Researcher: The target is a bacterial DUF6968 domain-containing protein: MDDPIATMEMMAVHPDGTRAPLIVEIGKPYSVDTEEWACPVSLKPLYPRLPDQHGVDSMQALCLALSLVFDLLSNFKEKGGALQYEEGEEFSINSYGFGRFKPIIQDDPTDE

The starting binder is a nanobody, numbered sequentially along its chain: QVQLQESGGGLVQPGGSLRLSCTASESIGSADWMGWYRQISGKERELVARITYDGSYIDYSDSVKGRFTITRDNTKNTVYLQMNSLKRGDTAVYYCNADVVGVNGLEDIWGQGTQVTVSS

Folding the sequences together gives this model.
């Protein structure tokens, strides 16, 4: 991807034990048409090509691209893969805040 | 909605061969993984083999390496599993899976399954 706006690197461990670098890149959202935007997204080499993710504005396209990153990484793990730091510890994807929402709950203590 | 149809399952003697086919109901694009999982009775579903659209990545479970071969024909929206040297332990329901990624995200699609029984 030319000129990514964000990157994230990890080690992908396949079910057969093969361990290889995985590079996640997000590109700059761009306008496709009135109320249609696209955001480039890449997870190589695990997904050789990914379609740009579409939204009604640049914010939505970006958010949907990030949501796809989380879904693809979660799907890889669910199907027997693992994600690791280079040193071999489990990669802490939840520390990136992917898809975390906390409903506003009146009179309840916040746990985050 | 993409749908997957498996075929080619059946009864075979140990040491025999079968070829499974899985056809998608529409083109699933160049971004997608397709593959085979199996569920042995009383166990969780496990990976057998999977392949990327262009064949640049192929994953096999250790239990099938050297005996099974996955191939993909994108002009037919079809993935094949050639199963050779079948063992009684290969008896399972075999499920086709596709990771279909479109402009609106990931769709994780499963077939209905096809029974493979290895028995003398």
């Amino acid at each position: 991807m030319d000129d990514p706006i964000a990157t994230m690197e990890m080690m992908a461990v396949h079910p057969d034990g093969t361990r290889a670098p995985l590079i996640v890149e997000i590109g700059k959202p761009y306008s496709v048409d009135t109320e249609e935007w696209a955001c480039p997204v890449s997870l190589k080499p695990l997904y050789p090509r990914l379609p740009d993710q579409h939204g009604v504005d640049s914010m939505q396209a970006l958010c949907l691209a990030l949501s796809l990153v989380f879904d693809l990484l979660s799907n890889f793990k669910e199907k027997g893969g693992a994600l690791q730091y280079e040193e071999g510890e489990e990669f802490s994807i939840n520390s990136y805040g992917f898809g975390r929402f906390k409903p506003i709950i009146q009179d309840d203590p916040t746990d985050e | 909605q993409v749908q997957l149809q498996e075929s080619g399952g059946g009864l075979v003697q140990p040491g025999g061969s079968l070829r499974l086919s899985c056809t998608a109901s529409e083109s699933i694009g160049s971004a997608d993984w397709m593959g085979w999982y199996r569920q042995i009775s009383g166990k969780e579903r496990e990976l057998v083999a999977r392949i990327t659209y262009d064949g640049s990545y192929i994953d096999y479970s250790d239990s099938v390496k050297g005996r099974f071969t996955i191939t993909r024909d994108n002009t037919k929206n079809t993935v094949y599993l050639q199963m050779n040297s079948l063992k009684r332990g290969d008896t399972a329901v075999y499920y086709c899976n596709a990771d279909v990624v479109g402009v609106n995200g990931l769709e994780d699609i499963w077939g209905q399954g096809t029974q493979v029984t290895v028995s003398s």

Where do they meet?

Modeller: The target offers loops around H14 to D16 and P45 to H54, with short stretches of strand, beside a helical face carrying L68, L72, N75 and K79. The binder's CDR1 and CDR2 lie mainly on the loops, while CDR3 also reaches the helical face. Every structure and binding outcome here is a prediction, and none is a measurement.

Researcher: The binder's G102, in CDR3, hydrogen-bonds through its backbone to the target's Q53. How is G102P predicted to change binding?

Modeller: It erodes predicted binding, and no reliable pose emerges. Proline has no backbone NH and restricts the chain, so it may disrupt the turn that meets Q53.

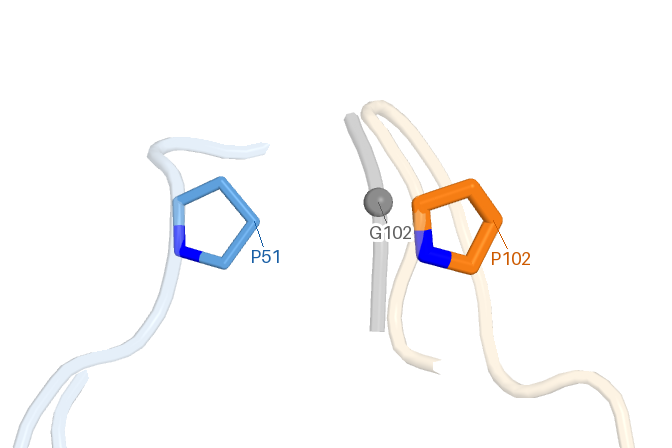
G102P near the target's P51, with the old side chain gray, the new one orange and target residues blue. Only one of the repeated predictions is pictured each time, with dashes for its possible hydrogen bonds; only those that persist from model to model count as bonds in the text.

Researcher: D99 in CDR3 hydrogen-bonds to the target's Y47 and N75 and forms a salt bridge with K79. Does D99N make the modelled binder less effective?

Modeller: No, it is about equally effective in the model, so the parent sequence stays. N99 only grazes N75, but the pose shifts and the binder's D32 takes over the bonds to all three residues. That replacement probably masks the lost charge.

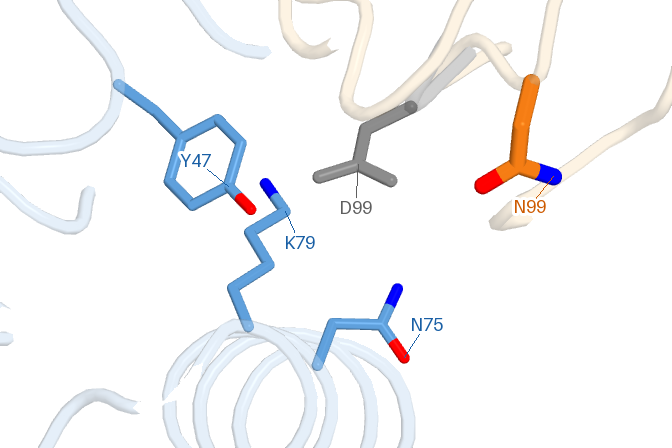
D99N with the target's Y47, N75 and K79.

Researcher: T52 in CDR2 rests against the target's P48. Does T52L reduce the predicted affinity?

Modeller: No, it raises it, and this mutant becomes the parent sequence. L52 meets the same proline, whose nonpolar ring probably suits leucine better than the smaller, partly polar threonine.

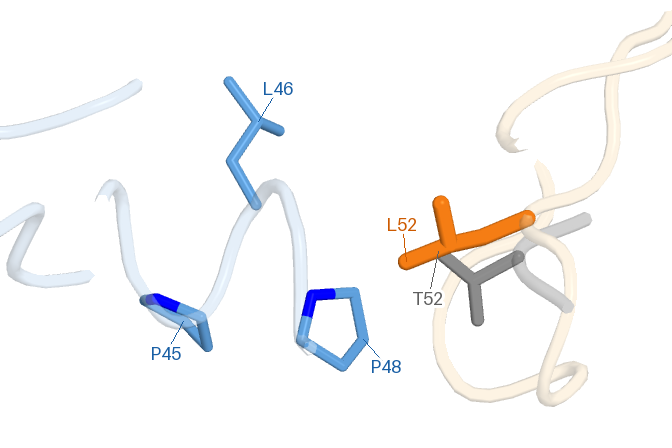
T52L with the target's P45, L46 and P48.

Researcher: In this parent, D99 bonds to the target's N75 and K79. True or false: the D99G mutant is predicted to bind less tightly.

Modeller: True, it is predicted to be weaker. G99 makes no lasting contact, and the pose shifts, taking the binder's Y37 off the target's K79 and bringing the binder's positive R50 near that lysine. This time no acid appears to step in.

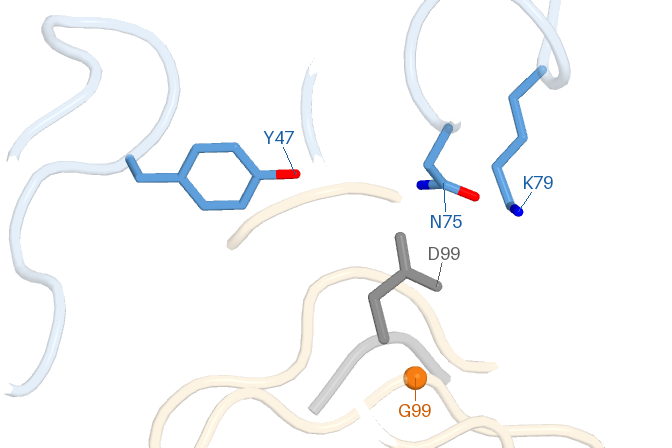
D99G with the target's Y47, N75 and K79.

Researcher: N97 in CDR3 hydrogen-bonds to the target's K79. Would N97Y bind any differently from the parent sequence in the model?

Modeller: Yes, more weakly. Y97 lies against K79 but loses the hydrogen bond, suggesting that ring packing is a poor substitute for a compact polar partner.

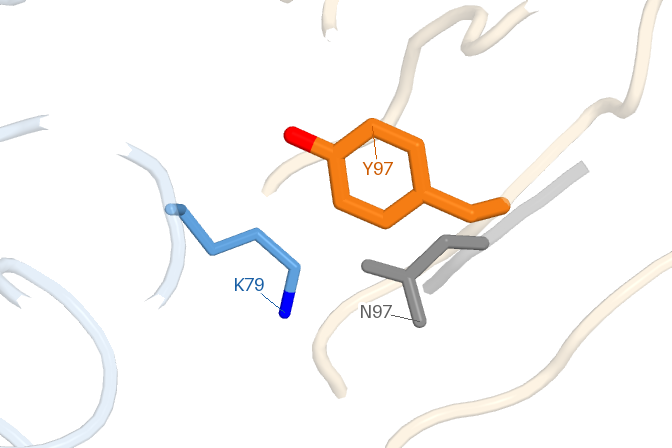
N97Y with the target's K79.

Researcher: Back at D99, with its bonds to the target's N75 and K79, what does D99Y do to predicted binding?

Modeller: It erodes it severely, leaving no trustworthy pose. Tyrosine removes the charge and probably crowds this polar spot.

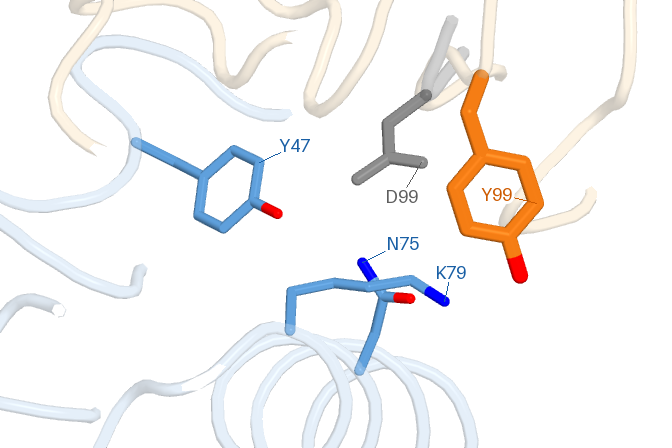
D99Y with the target's Y47, N75 and K79.

Researcher: The backbone of G105 in CDR3 hydrogen-bonds to the target's Q53. Is G105M expected to make the binder less effective?

Modeller: No, about equally effective by prediction, and it is not kept. M105 only brushes the target's Q53 and L68. The binder's A31 and D32 gain bonds to the target's R49, while V101 loses contact with the target's P51, so gains and losses may cancel.

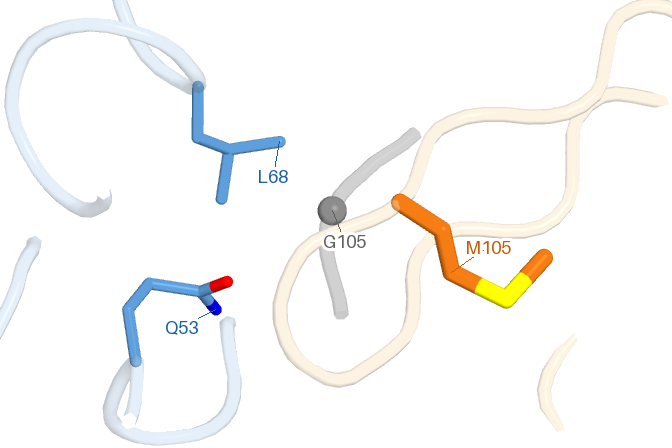
G105M with the target's Q53 and L68.

Researcher: The binder's D54, in CDR2, makes only glancing contact with the target's P48. Does D54I reduce the computed affinity?

Modeller: Yes, it reduces it. I54 does pack against P48, but the pose shifts, separating the binder's W33 from the target's Y47 and the framework from the target's K79 and P15. The local gain seems to cost more elsewhere.

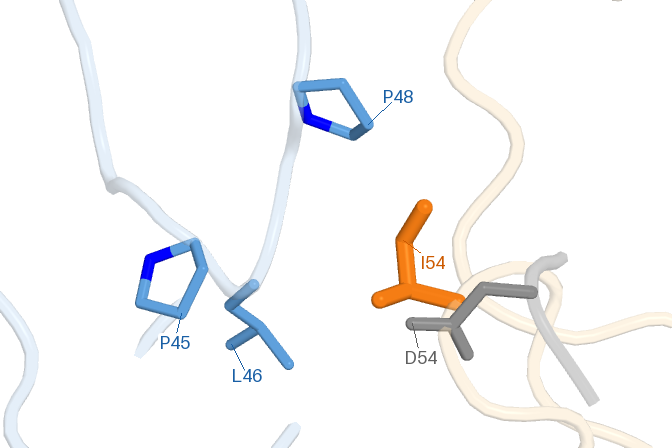
D54I with the target's P45, L46 and P48, the old binder laid onto the new pose.

Researcher: D108 in CDR3 forms a salt bridge with the target's K79. True or false: D108G binds less tightly than the parent sequence in the model.

Modeller: True, modelled binding weakens. G108 has no stable contact with the target. K79 apparently benefits from this acid even with the binder's D99 present.

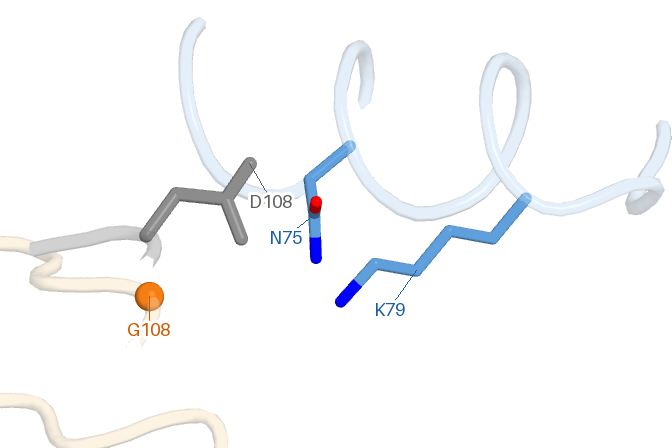
D108G with the target's N75 and K79.

Researcher: Returning to N97 and its hydrogen bond to the target's K79, would N97R be predicted to bind any differently?

Modeller: Yes, more weakly. R97 finds no steady partner, the pose shifts, and the binder's D32 and W33 come off the target's Y47. As with tyrosine, a larger side chain loses the hydrogen bond, and arginine may also be repelled by the lysine.

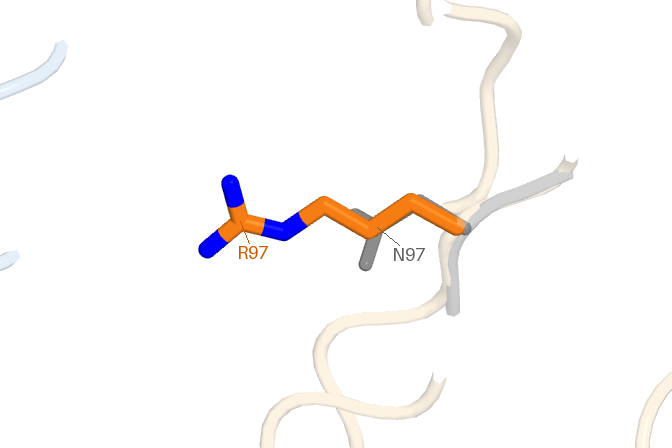
N97R, the old binder laid onto the new pose, with no target residue close enough to be drawn.

Researcher: D99 still pairs with the target's N75 and K79. How does D99Q change computed binding?

Modeller: It erodes it sharply, and no dependable pose is found. The missing charge probably contributes, but asparagine is also neutral and is tolerated. Perhaps the longer amide cannot accommodate the rearrangement that brings in the binder's D32.

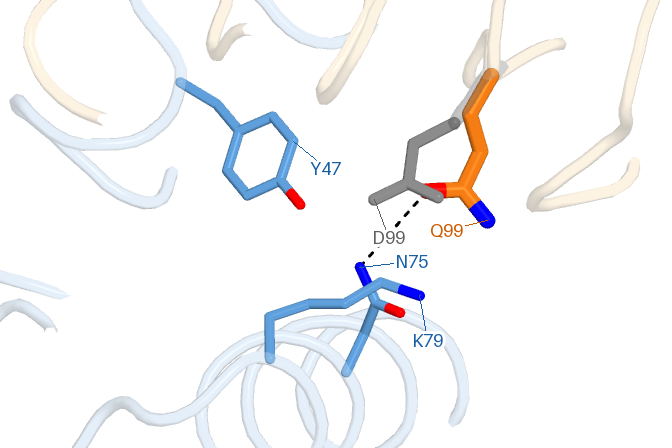
D99Q with the target's Y47, N75 and K79.

Researcher: V103 in CDR3 sits against the target's H54. Does V103D make the binder less effective in the prediction?

Modeller: No, it is predicted to be more effective, and it joins the parent sequence. D103 still rests on H54. Elsewhere, the binder's G29 gains a backbone hydrogen bond to the target's R49, and the binder's R50 packs against the target's K79 and bonds to its backbone. Those may help, but the contacts do not show why this mutation brings them about.

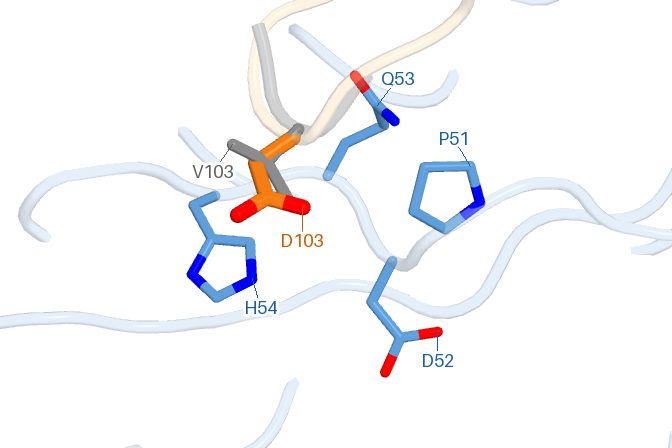
V103D with the target's P51, D52, Q53 and H54.

Researcher: D59 in CDR2 hydrogen-bonds to the target's H14 and lies against both H14 and P15. Does D59T reduce the expected affinity?

Modeller: Yes, the predicted drop is large. T59 keeps no steady contact, and the pose shifts, breaking CDR1 contacts with the target's L46, Y47 and R49. The aspartate's bond to histidine seems to hold the wider interface in register.

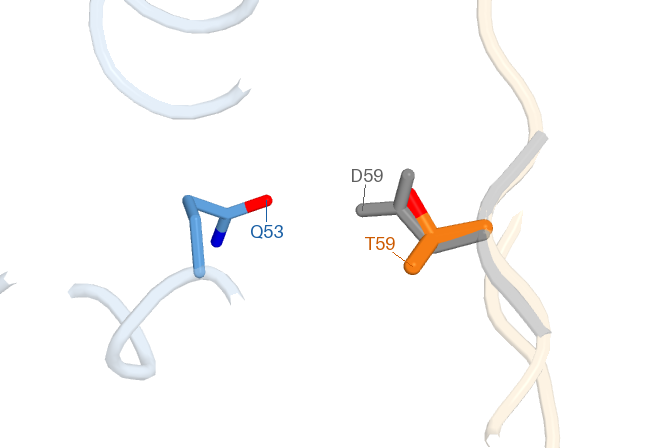
D59T with the target's Q53, the old binder laid onto the new pose.

Researcher: Y57 in CDR2 packs against the target's H14 and P45. True or false: the Y57L mutant is predicted to bind less tightly than the parent sequence.

Modeller: False, it is predicted to bind more tightly, and it is carried forward. L57 keeps P45 and exchanges H14 for the target's L46. A branched aliphatic side chain probably fits that nonpolar pair better than a phenol ring does.

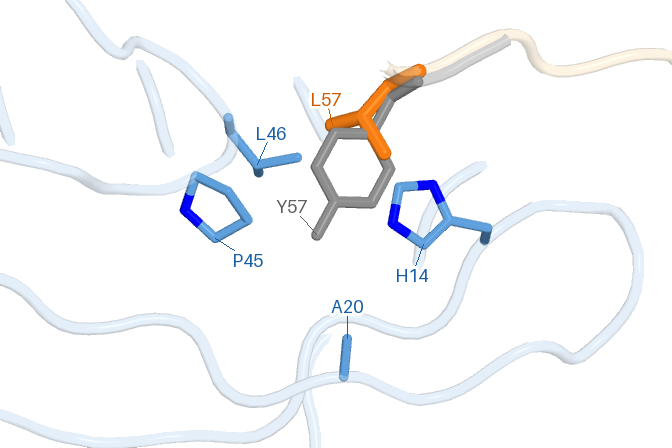
Y57L with the target's H14, A20, P45 and L46.

Researcher: D32 in CDR1 now lies against the target's Y47 and forms a salt bridge with R49. Would D32G change modelled binding?

Modeller: Yes, it weakens it. G32 loses both contacts, and the binder's A31 and Y53 also let go of R49. The acid probably helps position that arginine for its neighbours.

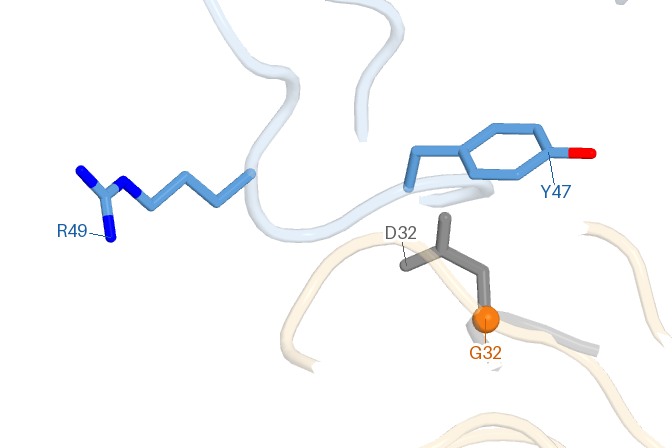
D32G with the target's Y47 and R49.

Researcher: In the current parent, D99 hydrogen-bonds to the target's Y47 and N75 and pairs with K79. What does D99E do to predicted binding?

Modeller: It boosts it, giving a new parent sequence. E99 keeps all three interactions, although the binder's L106 loses contact with the target's D71. The extra methylene may give the carboxylate a better reach. Glutamine's poor showing at the same length, albeit in an earlier parent, suggests that the charge matters too.

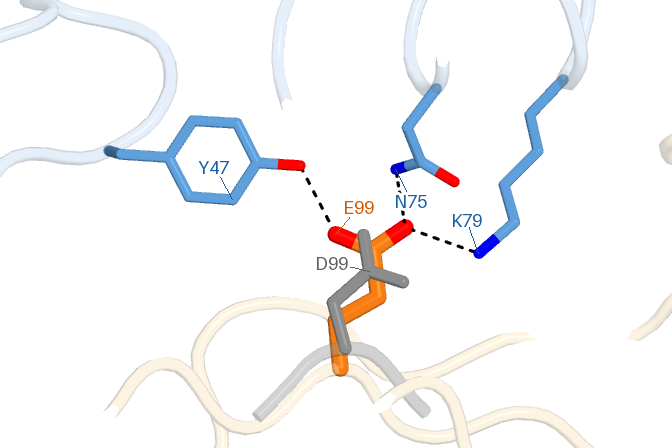
D99E with the target's Y47, N75 and K79.

Researcher: L106 in CDR3 packs against the target's L72 and N75. Is L106T expected to make the binder less effective?

Modeller: Yes, less effective by prediction. T106 touches the target's L68 and L72 but leaves N75. Despite some new packing elsewhere, the binder's G29, A31 and D32 lose their bonds to the target's R49. The larger, nonpolar leucine probably seats the binder better on the helix.

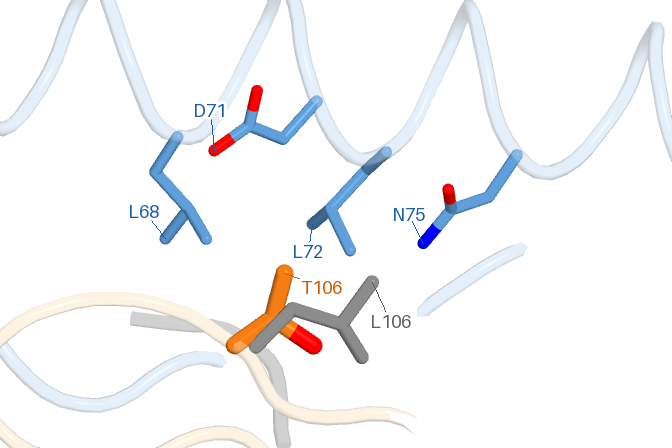
L106T with the target's L68, D71, L72 and N75.

Researcher: The binder's E99 bonds to the target's Y47, N75 and K79. Does E99Y reduce the modelled affinity?

Modeller: Yes, it reduces it greatly, and no credible pose remains. As when it replaces aspartate, tyrosine seems too bulky and cannot supply the salt bridge.

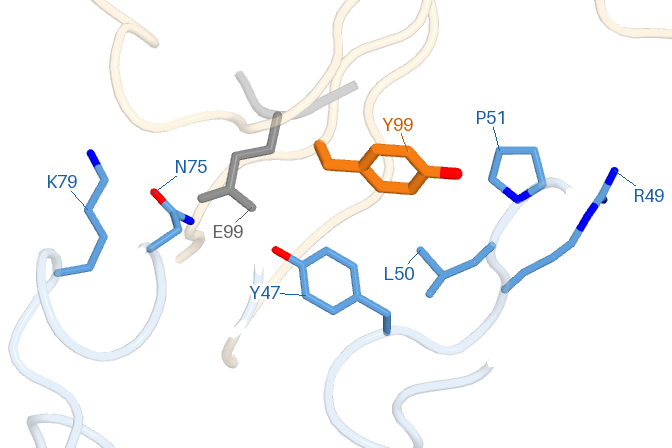
E99Y with the target's Y47, R49, L50, P51, N75 and K79.

Researcher: G29 in CDR1 hydrogen-bonds through its backbone to the target's R49. True or false: G29D is predicted to bind less tightly.

Modeller: False, predicted binding is roughly equal, and the parent sequence stands. D29 keeps the backbone bond without adding a salt bridge, so its side chain apparently contributes little.

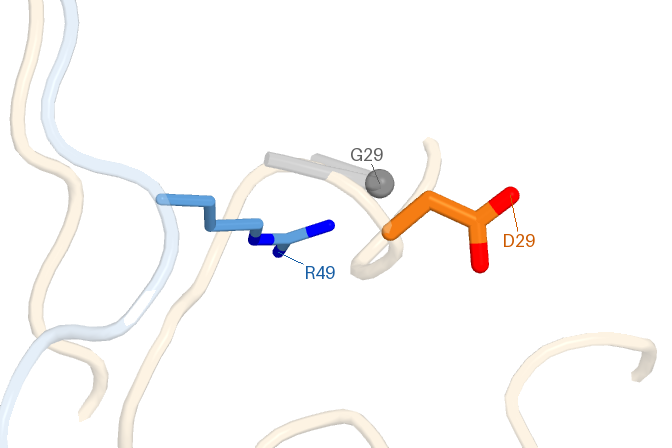
G29D with the target's R49.

Researcher: Which design comes out best overall?

Modeller: The one carrying T52L, Y57L, D99E and V103D. It is predicted to bind far better than the start, with a confidently modelled interface: QVQLQESGGGLVQPGGSLRLSCTASESIGSADWMGWYRQISGKERELVARILYDGSLIDYSDSVKGRFTITRDNTKNTVYLQMNSLKRGDTAVYYCNAEVVGDNGLEDIWGQGTQVTVSS

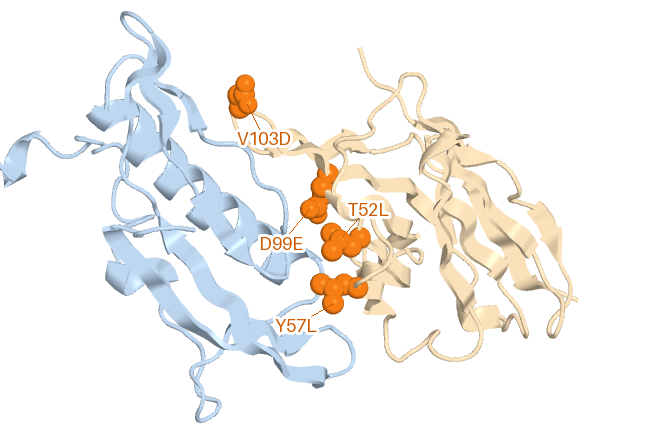
The whole final complex, with the target pale blue, the binder pale orange and the side chains that differ from the start as orange spheres.

Researcher: What does this target want from a binder?

Modeller: The predictions favor acids and small polar groups around the target's K79. On the binder, that means glutamate at 99, which also bonds to the target's Y47 and N75, aspartate at 108 and asparagine at 97. They also favor D59 against the target's H14 and D32 against its R49, supported by CDR1 backbone bonds. Aspartate is preferred to valine at 103, for reasons that remain unclear.

On the nonpolar patches they favor leucine: binder position 52 on the target's P48, 57 on P45 and L46, and 106 on L72.

They disfavor tyrosine, glutamine or glycine at 99, tyrosine or arginine at 97, proline in place of G102, threonine at 106, and removing the acids at 32, 59 or 108. Extra hydrophobic contact is not enough by itself: isoleucine at 54 adds packing, but shifts the pose and weakens predicted binding.